The starting design is an 89-residue helical minibinder that lays its third helix across a basic patch of helices and loops on its target, an EF-hand domain-containing protein from Alphaproteobacteria. All structures and binding outcomes described here are predicted, and none has been measured.

Target sequence: MCEGTEDGVASRAHSVNQLYAALIKEQMRLQNTSLRKLTDEGVIKESRRKKFFDKVEDGNLTIDEFQRVLLHLKIDPIRAGLVLLCYESASSYEDPCCETTALVAVALAARLPSELAACEGQFETIRQSLCDTIARKTSSAIAKHHMSLESRHNGGGFEHAYA

Starting binder sequence: SPAIERLMELGRELRAVADSPSEEALEEAKAAIKAEPVPPNLVDIDNALMAVYDDISDVLKEYRATGKYNTKEMEASLDEFIRLVKEAA

Folding the sequences together gives this model.
């Protein structure tokens, strides 16, 4: 498809779609479901099953078809956004760092407006340098908590050998 | 593994249907597939199996409509299914 090496919206959209297709495939594997099962459960129509992942990659699903699959697989859109834009790997969806980051983002969204409502003046979007400082401090706090838990557990059982 | 052996057998049955396609043979293959539960950890192979079935169905539809017997996609999907089953064995 993309033979001219064009850098543009179409090429970027295709890369995003490829990551979504990989994410859907990975989540289907982890949940032991298949296109046949999705069809049997009414998530996708039998007439749309053929070349389903090609349709995802090419952007040839309707919004309804796409959302039905994501909702059925319980794919969190905030976590998926991190996979697409930050980690660029479908396997990162299951990484505890990715899940923790999504949970912190939701918690922040729940608290930030009320905290700022108690302040005078109009709140404006903070600059990237302050975001970086907040991220560094937050990541350090999470790491300290992790180290504390590992000390109480004597550090046992923290890694698994690959087969 | 019993599951892999059953998938290999289904692959051979689908190969036989592909070599001499008929509506009756395809319906029998569909019934055999429906009788087999999707094995855990073999979901990708189940997707590939259904792709073979869908491609055979399309060959029959094209033959009925045009008299032409185009098997390129069917052969590719069958090769991919067989490859996946062998890798899992």
């Amino acid at each position: 498809m993309c033979e001219g090496t064009e850098d543009g919206v179409a090429s970027r959209a295709h890369s995003v779609n490829q990551l979504y297709a990989a994410l859907i495939k990975e989540q289907m594997r982890l949940q032991n479901t298949s296109l046949r099962k999705l069809t049997d459960e009414g998530v996708i129509k039998e007439s749309r099953r053929k070349k389903f992942f090609d349709k995802v990659e090419d952007g040839n699903l309707t919004i309804d078809e796409f959302q039905r699959v994501l909702l059925h697989l319980k794919i969190d859109p905030i976590r998926a956004g991190l996979v697409l834009l930050c980690y660029e790997s479908a396997s990162s969806y299951e990484d505890p760092c990715c899940e923790t980051t999504a949970l912190v983002a939701v918690a922040l969204a729940a608290r930030l407006p009320s905290e700022l409502a108690a302040c005078e003046g109009q709140f404006e979007t903070i600059r990237q340098s302050l975001c970086d400082t907040i991220a560094r401090k937050t990541s350090s706090a999470i790491a300290k908590h992790h180290m504390s838990l590992e000390s109480r557990h004597n550090g046992g059982g923290f890694e698994h050998a690959y087969a | 593994s019993p599951a892999i052996e059953r998938l290999m057998e289904l692959g051979r049955e689908l190969r036989a249907v592909a070599d001499s396609p008929s509506e009756e043979a395809l319906e029998e293959a569909k019934a055999a597939i429906k009788a087999e539960p999707v094995p855990p950890n073999l979901v990708d192979i189940d997707n590939a199996l259904m792709a073979v079935y869908d491609d055979i169905s399309d060959v029959l539809k094209e033959y009925r409509a045009t008299g032409k017997y185009n098997t390129k996609e069917m052969e590719a999907s069958l090769d991919e299914f067989i490859r996946l089953v062998k890798e899992a064995a």

Near the beginning of helix 3, binder Val43 rests against the target loop formed by Asn32, Thr33 and Ser34, and binder Asp44 pairs with target Arg29. Binder Asp46 hydrogen-bonds to target Ser34 and forms a salt bridge with target Arg36, while binder Asn47 hydrogen-bonds to the backbone of target Leu35. Farther along, binder Met50 lies against target Arg36, and the binder's Asp54, Asp55 and Asp58 meet the target's Arg49 and Lys50. Outside this helix, the binder's Ile33 makes a backbone hydrogen bond to target Arg36, its Val38 touches target Lys37, and its Glu73 pairs with target Lys51.

The first design carries Ile82Thr in binder helix 4 and is predicted to improve binding. Neither isoleucine nor the smaller, more polar threonine makes lasting contact with the target. The only difference at the interface is that binder Asn47 no longer rests against target Ser34, so the contacts do not explain the gain. This variant becomes the working design.

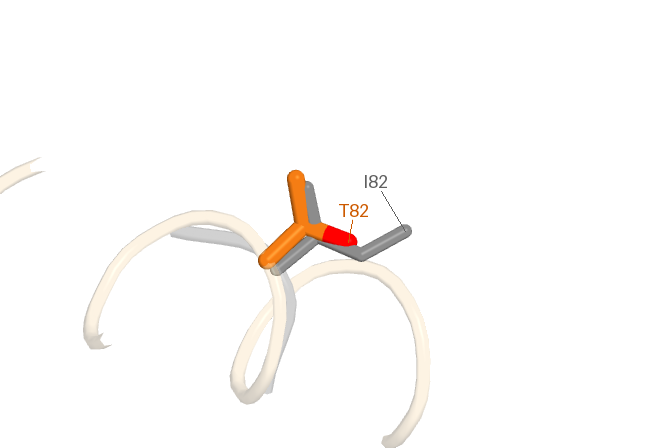
Binder change Ile82Thr, with the old side chain in gray and the new one in orange; target residues, blue in close-ups, are too distant to appear here. Throughout, dashed lines are the polar contacts of just the one model drawn; a bond that most other predictions lack is treated as absent in the text.

Combining Asp44Asn and Asp58Lys in binder helix 3 gives a large predicted loss. In the working design, these aspartates form salt bridges with target Arg29 and Lys50, respectively, whereas the variant cannot be placed reliably on the target. Neutralizing one acid and putting a positive charge opposite a lysine probably spoils the charge match, although the share of each change is unknown.

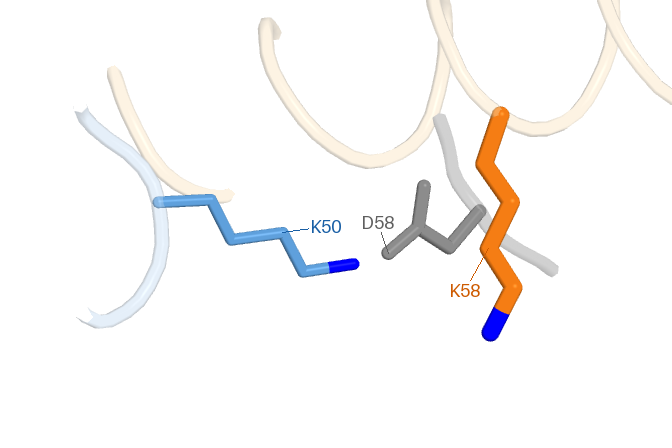
Binder change Asp58Lys beside target Lys50.

A design with Ile33Asp in binder helix 2 and Asp46Gln in helix 3 comes out far behind in the prediction. Both original residues hold target Arg36, the isoleucine through packing and a backbone hydrogen bond, and the aspartate through a salt bridge alongside its hydrogen bond to target Ser34. No dependable binding mode emerges for the variant. Glutamine lacks the charge to pair with arginine, and a new acid at position 33 apparently does not compensate, but either change could be responsible.

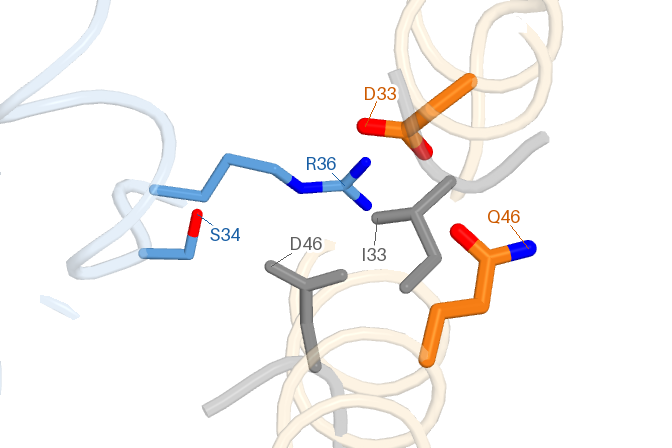
Binder changes Asp46Gln and Ile33Asp, overlaid on the working design's pose, with target Ser34 and Arg36.

Together, Lys30Asn in binder helix 2 and Met50Asp in helix 3 are predicted to destabilize the complex severely. In the working design, binder Lys30 pairs with target Glu46, and Met50 lies against target Arg36 and Arg49. The variant's position is too uncertain to assign new contacts. An acid might seem suited to these arginines, but aspartate is probably too short and polar to replace methionine's packing. The removal of the lysine's salt bridge may also contribute.

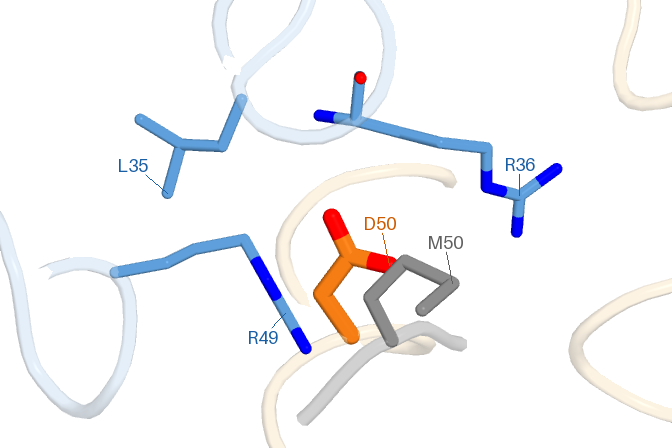
Binder change Met50Asp with target Leu35, Arg36 and Arg49.

The single change Asn41Ser, in the binder loop leading into helix 3, is predicted to impair binding greatly. Asn41 makes a backbone hydrogen bond to target Asn32 in the working design, and with serine the model finds no convincing arrangement of the complex. Serine has the same backbone groups, so the asparagine side chain may help shape the loop that presents them.

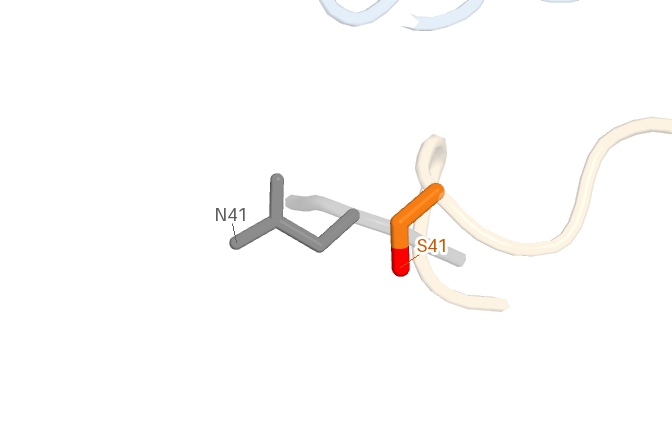
Binder change Asn41Ser, with no target residue near enough to be drawn.

With Glu5Ser in binder helix 1, predicted binding is essentially unchanged. Neither side chain engages the target consistently, which fits the small effect of removing this charge. The change is not adopted, and the working design still carries only Ile82Thr.

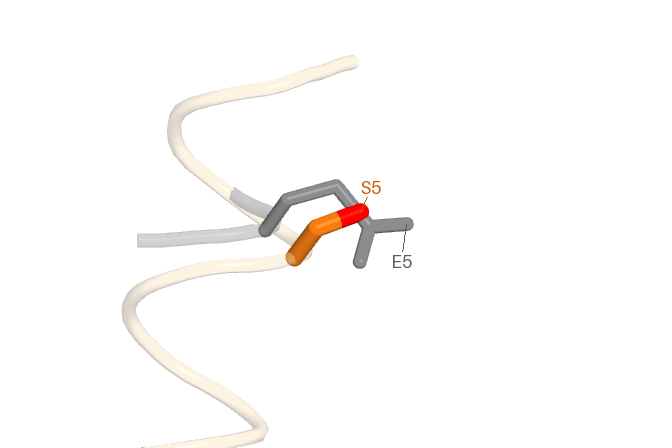
Binder change Glu5Ser, with no target residue within drawing range.

Pairing Asp46Leu in binder helix 3 with Glu73Asn in helix 4 produces a large predicted loss. The original acids form salt bridges with target Arg36 and Lys51, respectively, and the variant has no well-defined docking position. Leucine is close to aspartate in shape but supplies neither its charge nor its hydrogen bond to target Ser34. This is a plausible cause, although asparagine also removes the charge at position 73.

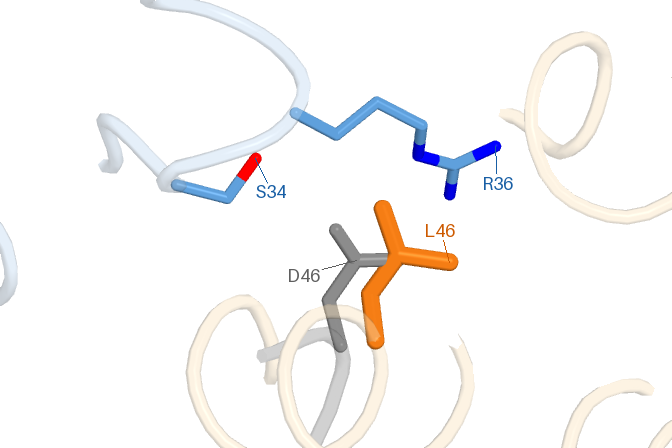
Binder change Asp46Leu, superimposed on the working design's pose, with target Ser34 and Arg36.

On its own, the binder change Glu73Gln comes out behind in the prediction. Glutamate forms a salt bridge with target Lys51, whereas glutamine only grazes that residue, and the bridge between binder Asp44 and target Arg29 also disappears. Because glutamine keeps nearly the same length and shape, the result suggests that negative charge is what counts here.

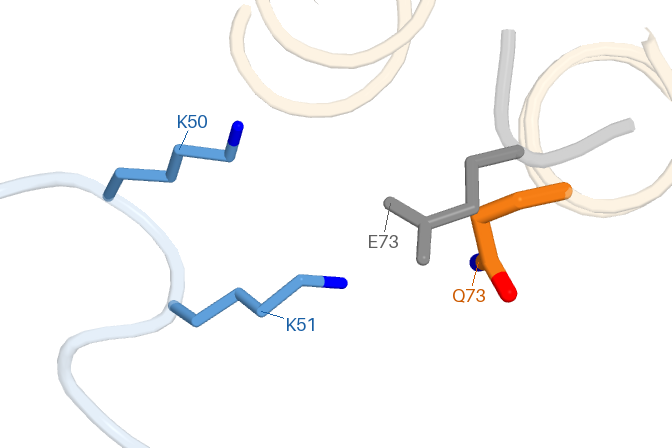
Binder change Glu73Gln near target Lys50 and Lys51.

A design combining Glu5Ser and Asp19Asn, both in binder helix 1, is predicted to stabilize the complex. Neither position has a persistent target contact before or after, although binder Glu73 gains a salt bridge with target Lys50. Since Glu5Ser alone makes little difference, the gain probably comes from Asp19Asn or from the combination, by a route the contacts do not reveal. Both changes enter the working design.

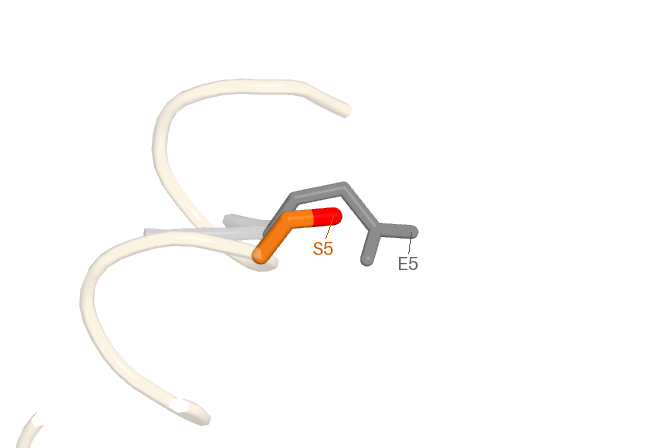
Binder change Glu5Ser, shown without target residues because none lies close by.

Met50Tyr in binder helix 3 yields a predicted gain. Tyrosine lies against target Arg36 and Arg49 as methionine does, and its ring may offer a broader surface for their flat guanidinium groups. The surrounding interface also shifts. Binder Lys34 gains a backbone hydrogen bond to target Arg36, and binder Val43 reaches target Met28. Meanwhile, the salt bridges from binder Lys30 to target Glu46 and from binder Asp55 to target Lys50 are lost, as is the packing of binder Ile33 against target Arg36. Tyr50 is carried forward.

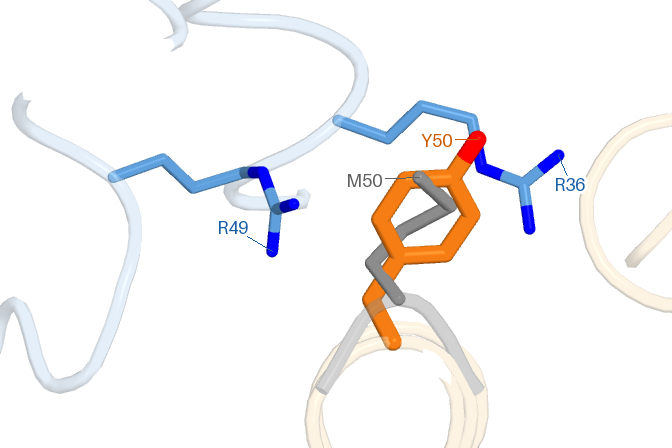
Binder change Met50Tyr with target Arg36 and Arg49.

Introducing Ile33Thr and Tyr50Gln into the binder is predicted to impair binding severely. In the working design, Ile33 makes its backbone hydrogen bond to target Arg36, and Tyr50 covers parts of target Arg36 and Arg49. No trustworthy placement is found for the variant. Both replacements are smaller and more polar, so a loss of nonpolar surface around the arginines is a reasonable explanation, though it cannot be assigned to one position.

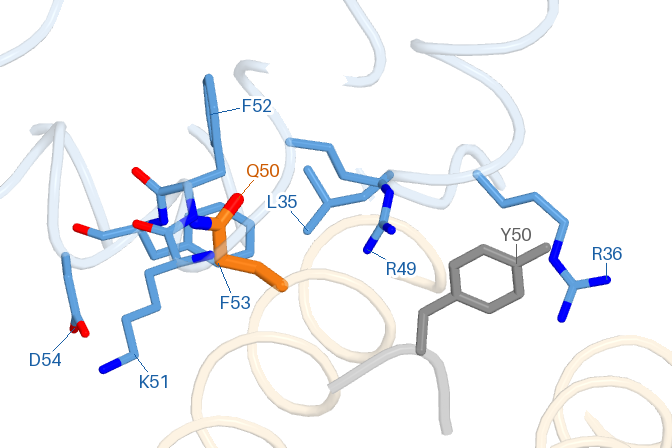
Binder change Tyr50Gln, overlaid on the working design's pose, among target residues including Leu35, Arg36, Arg49 and Phe53.

The design with Val43Glu and Leu49Tyr, both in binder helix 3, falls far behind in the prediction. Val43 nestles among target Met28, Arg29, Asn32, Thr33 and Ser34, whereas Leu49 makes only glancing contact with target Arg36. The variant's contacts cannot be read with any confidence. A charged glutamate may fit poorly in the valine's close surroundings, even with an arginine nearby, and the bulkier tyrosine could separately disturb the binder's own packing.

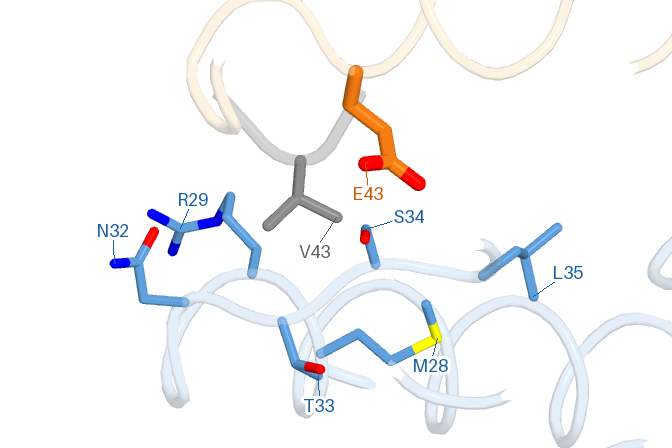
Binder change Val43Glu with target Met28, Arg29 and the stretch from Asn32 to Leu35.

Ala18Val in binder helix 1, together with the reversion Tyr50Met, is predicted to improve binding. Position 18 has no lasting target contact with either side chain, and the restored methionine touches target Arg36 but not Arg49. Target Lys50 gains salt bridges with binder Asp55 and Glu73 and packing from binder Asp58. Because tyrosine outperforms methionine when tested alone, Val18 is the likelier source of the gain, perhaps through packing within the binder. Both changes pass into the working design.

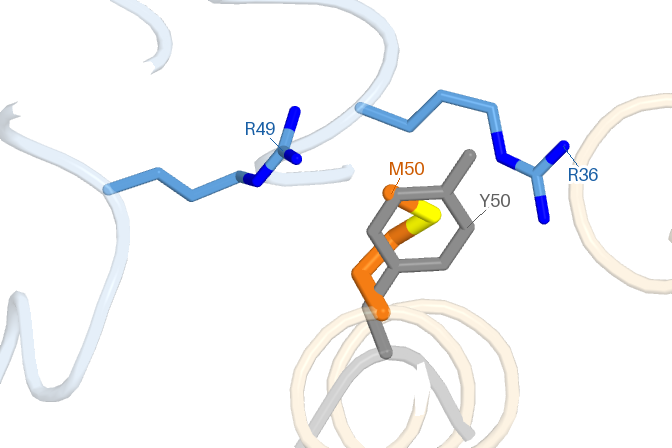
Binder change Tyr50Met beside target Arg36 and Arg49.

Pro40Asn in the binder loop and Asp46Trp in helix 3 together bring a large predicted loss. Pro40 only brushes target Asn32, while Asp46 hydrogen-bonds to target Ser34 and pairs with target Arg36. The model does not settle on a credible complex for the variant. A bulky, uncharged tryptophan is unlikely to reproduce the aspartate's interactions, and removing proline may also loosen the loop.

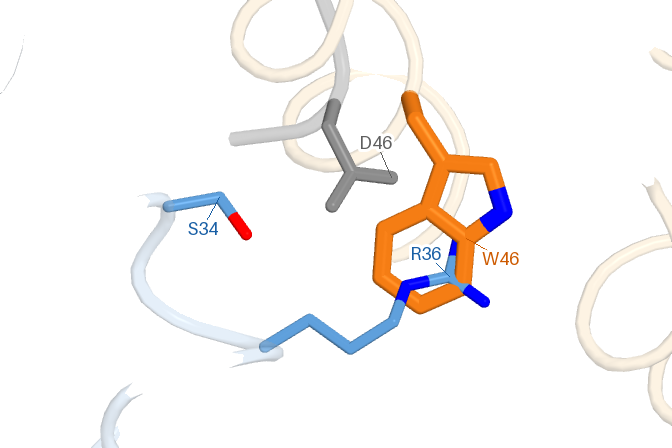
Binder change Asp46Trp, superimposed on the working design's pose, with target Ser34 and Arg36.

Val43His alone, in binder helix 3, is predicted to destabilize the complex greatly. Histidine keeps the valine's contact with target Arg29 but loses those with Met28, Asn32, Thr33 and Ser34, and binder Asp44 no longer packs against target Arg29. The larger, polar ring apparently cannot settle into the space that accommodates a compact, branched side chain. Valine is retained.

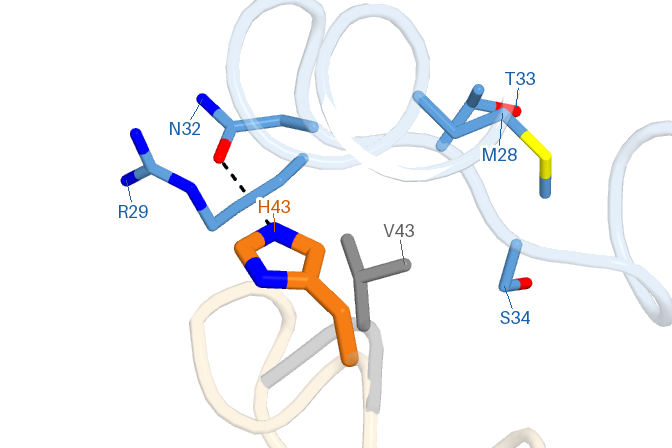
Binder change Val43His with target Met28, Arg29, Asn32, Thr33 and Ser34.

The best design overall carries Glu5Ser, Ala18Val, Asp19Asn and Ile82Thr, with the original methionine at position 50. It comes out far ahead of the starting design in the prediction, and its interface is modelled with confidence. None of the changed residues contacts the target steadily, so their combined benefit is presumably indirect.

Final binder sequence: SPAISRLMELGRELRAVVNSPSEEALEEAKAAIKAEPVPPNLVDIDNALMAVYDDISDVLKEYRATGKYNTKEMEASLDEFTRLVKEAA

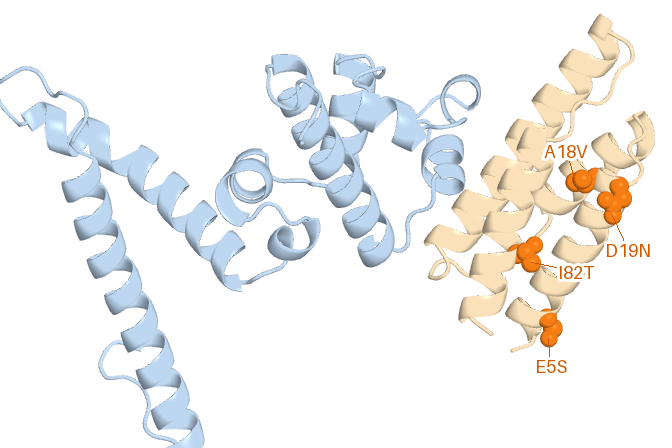
The whole final complex, with the target in pale blue, the binder in pale orange and the side chains that differ from the starting design as orange spheres.

Against this target, the predictions favor an acidic binder helix with well-placed packing residues. Binder position 43 suits a compact nonpolar side chain such as valine, set against target Met28, Arg29 and the loop from Asn32 to Ser34. Binder Asp46 engages target Ser34 and Arg36, and every design replacing it falls far behind, although each also carries another change. Binder position 50 suits methionine or tyrosine, either of which can lie along target Arg36. Acids at binder positions 44, 54, 55, 58 and 73 complement the target's Arg29, Arg49, Lys50 and Lys51, with the most direct evidence at Glu73. Hydrogen bonds from binder Asn47 to the backbone of target Leu35, and from the backbone of binder Ile33 and Lys34 to target Arg36, complete the interface.

The predictions argue against neutralizing or reversing the interface acids, putting large or charged residues at binder position 43, or exchanging binder Asn41 for serine. Aspartate and glutamine at binder position 50 also look unfavorable, though only from paired changes. The favored approach is to preserve this contact surface and seek further predicted gains at positions in binder helices 1 and 4 that lie away from the target.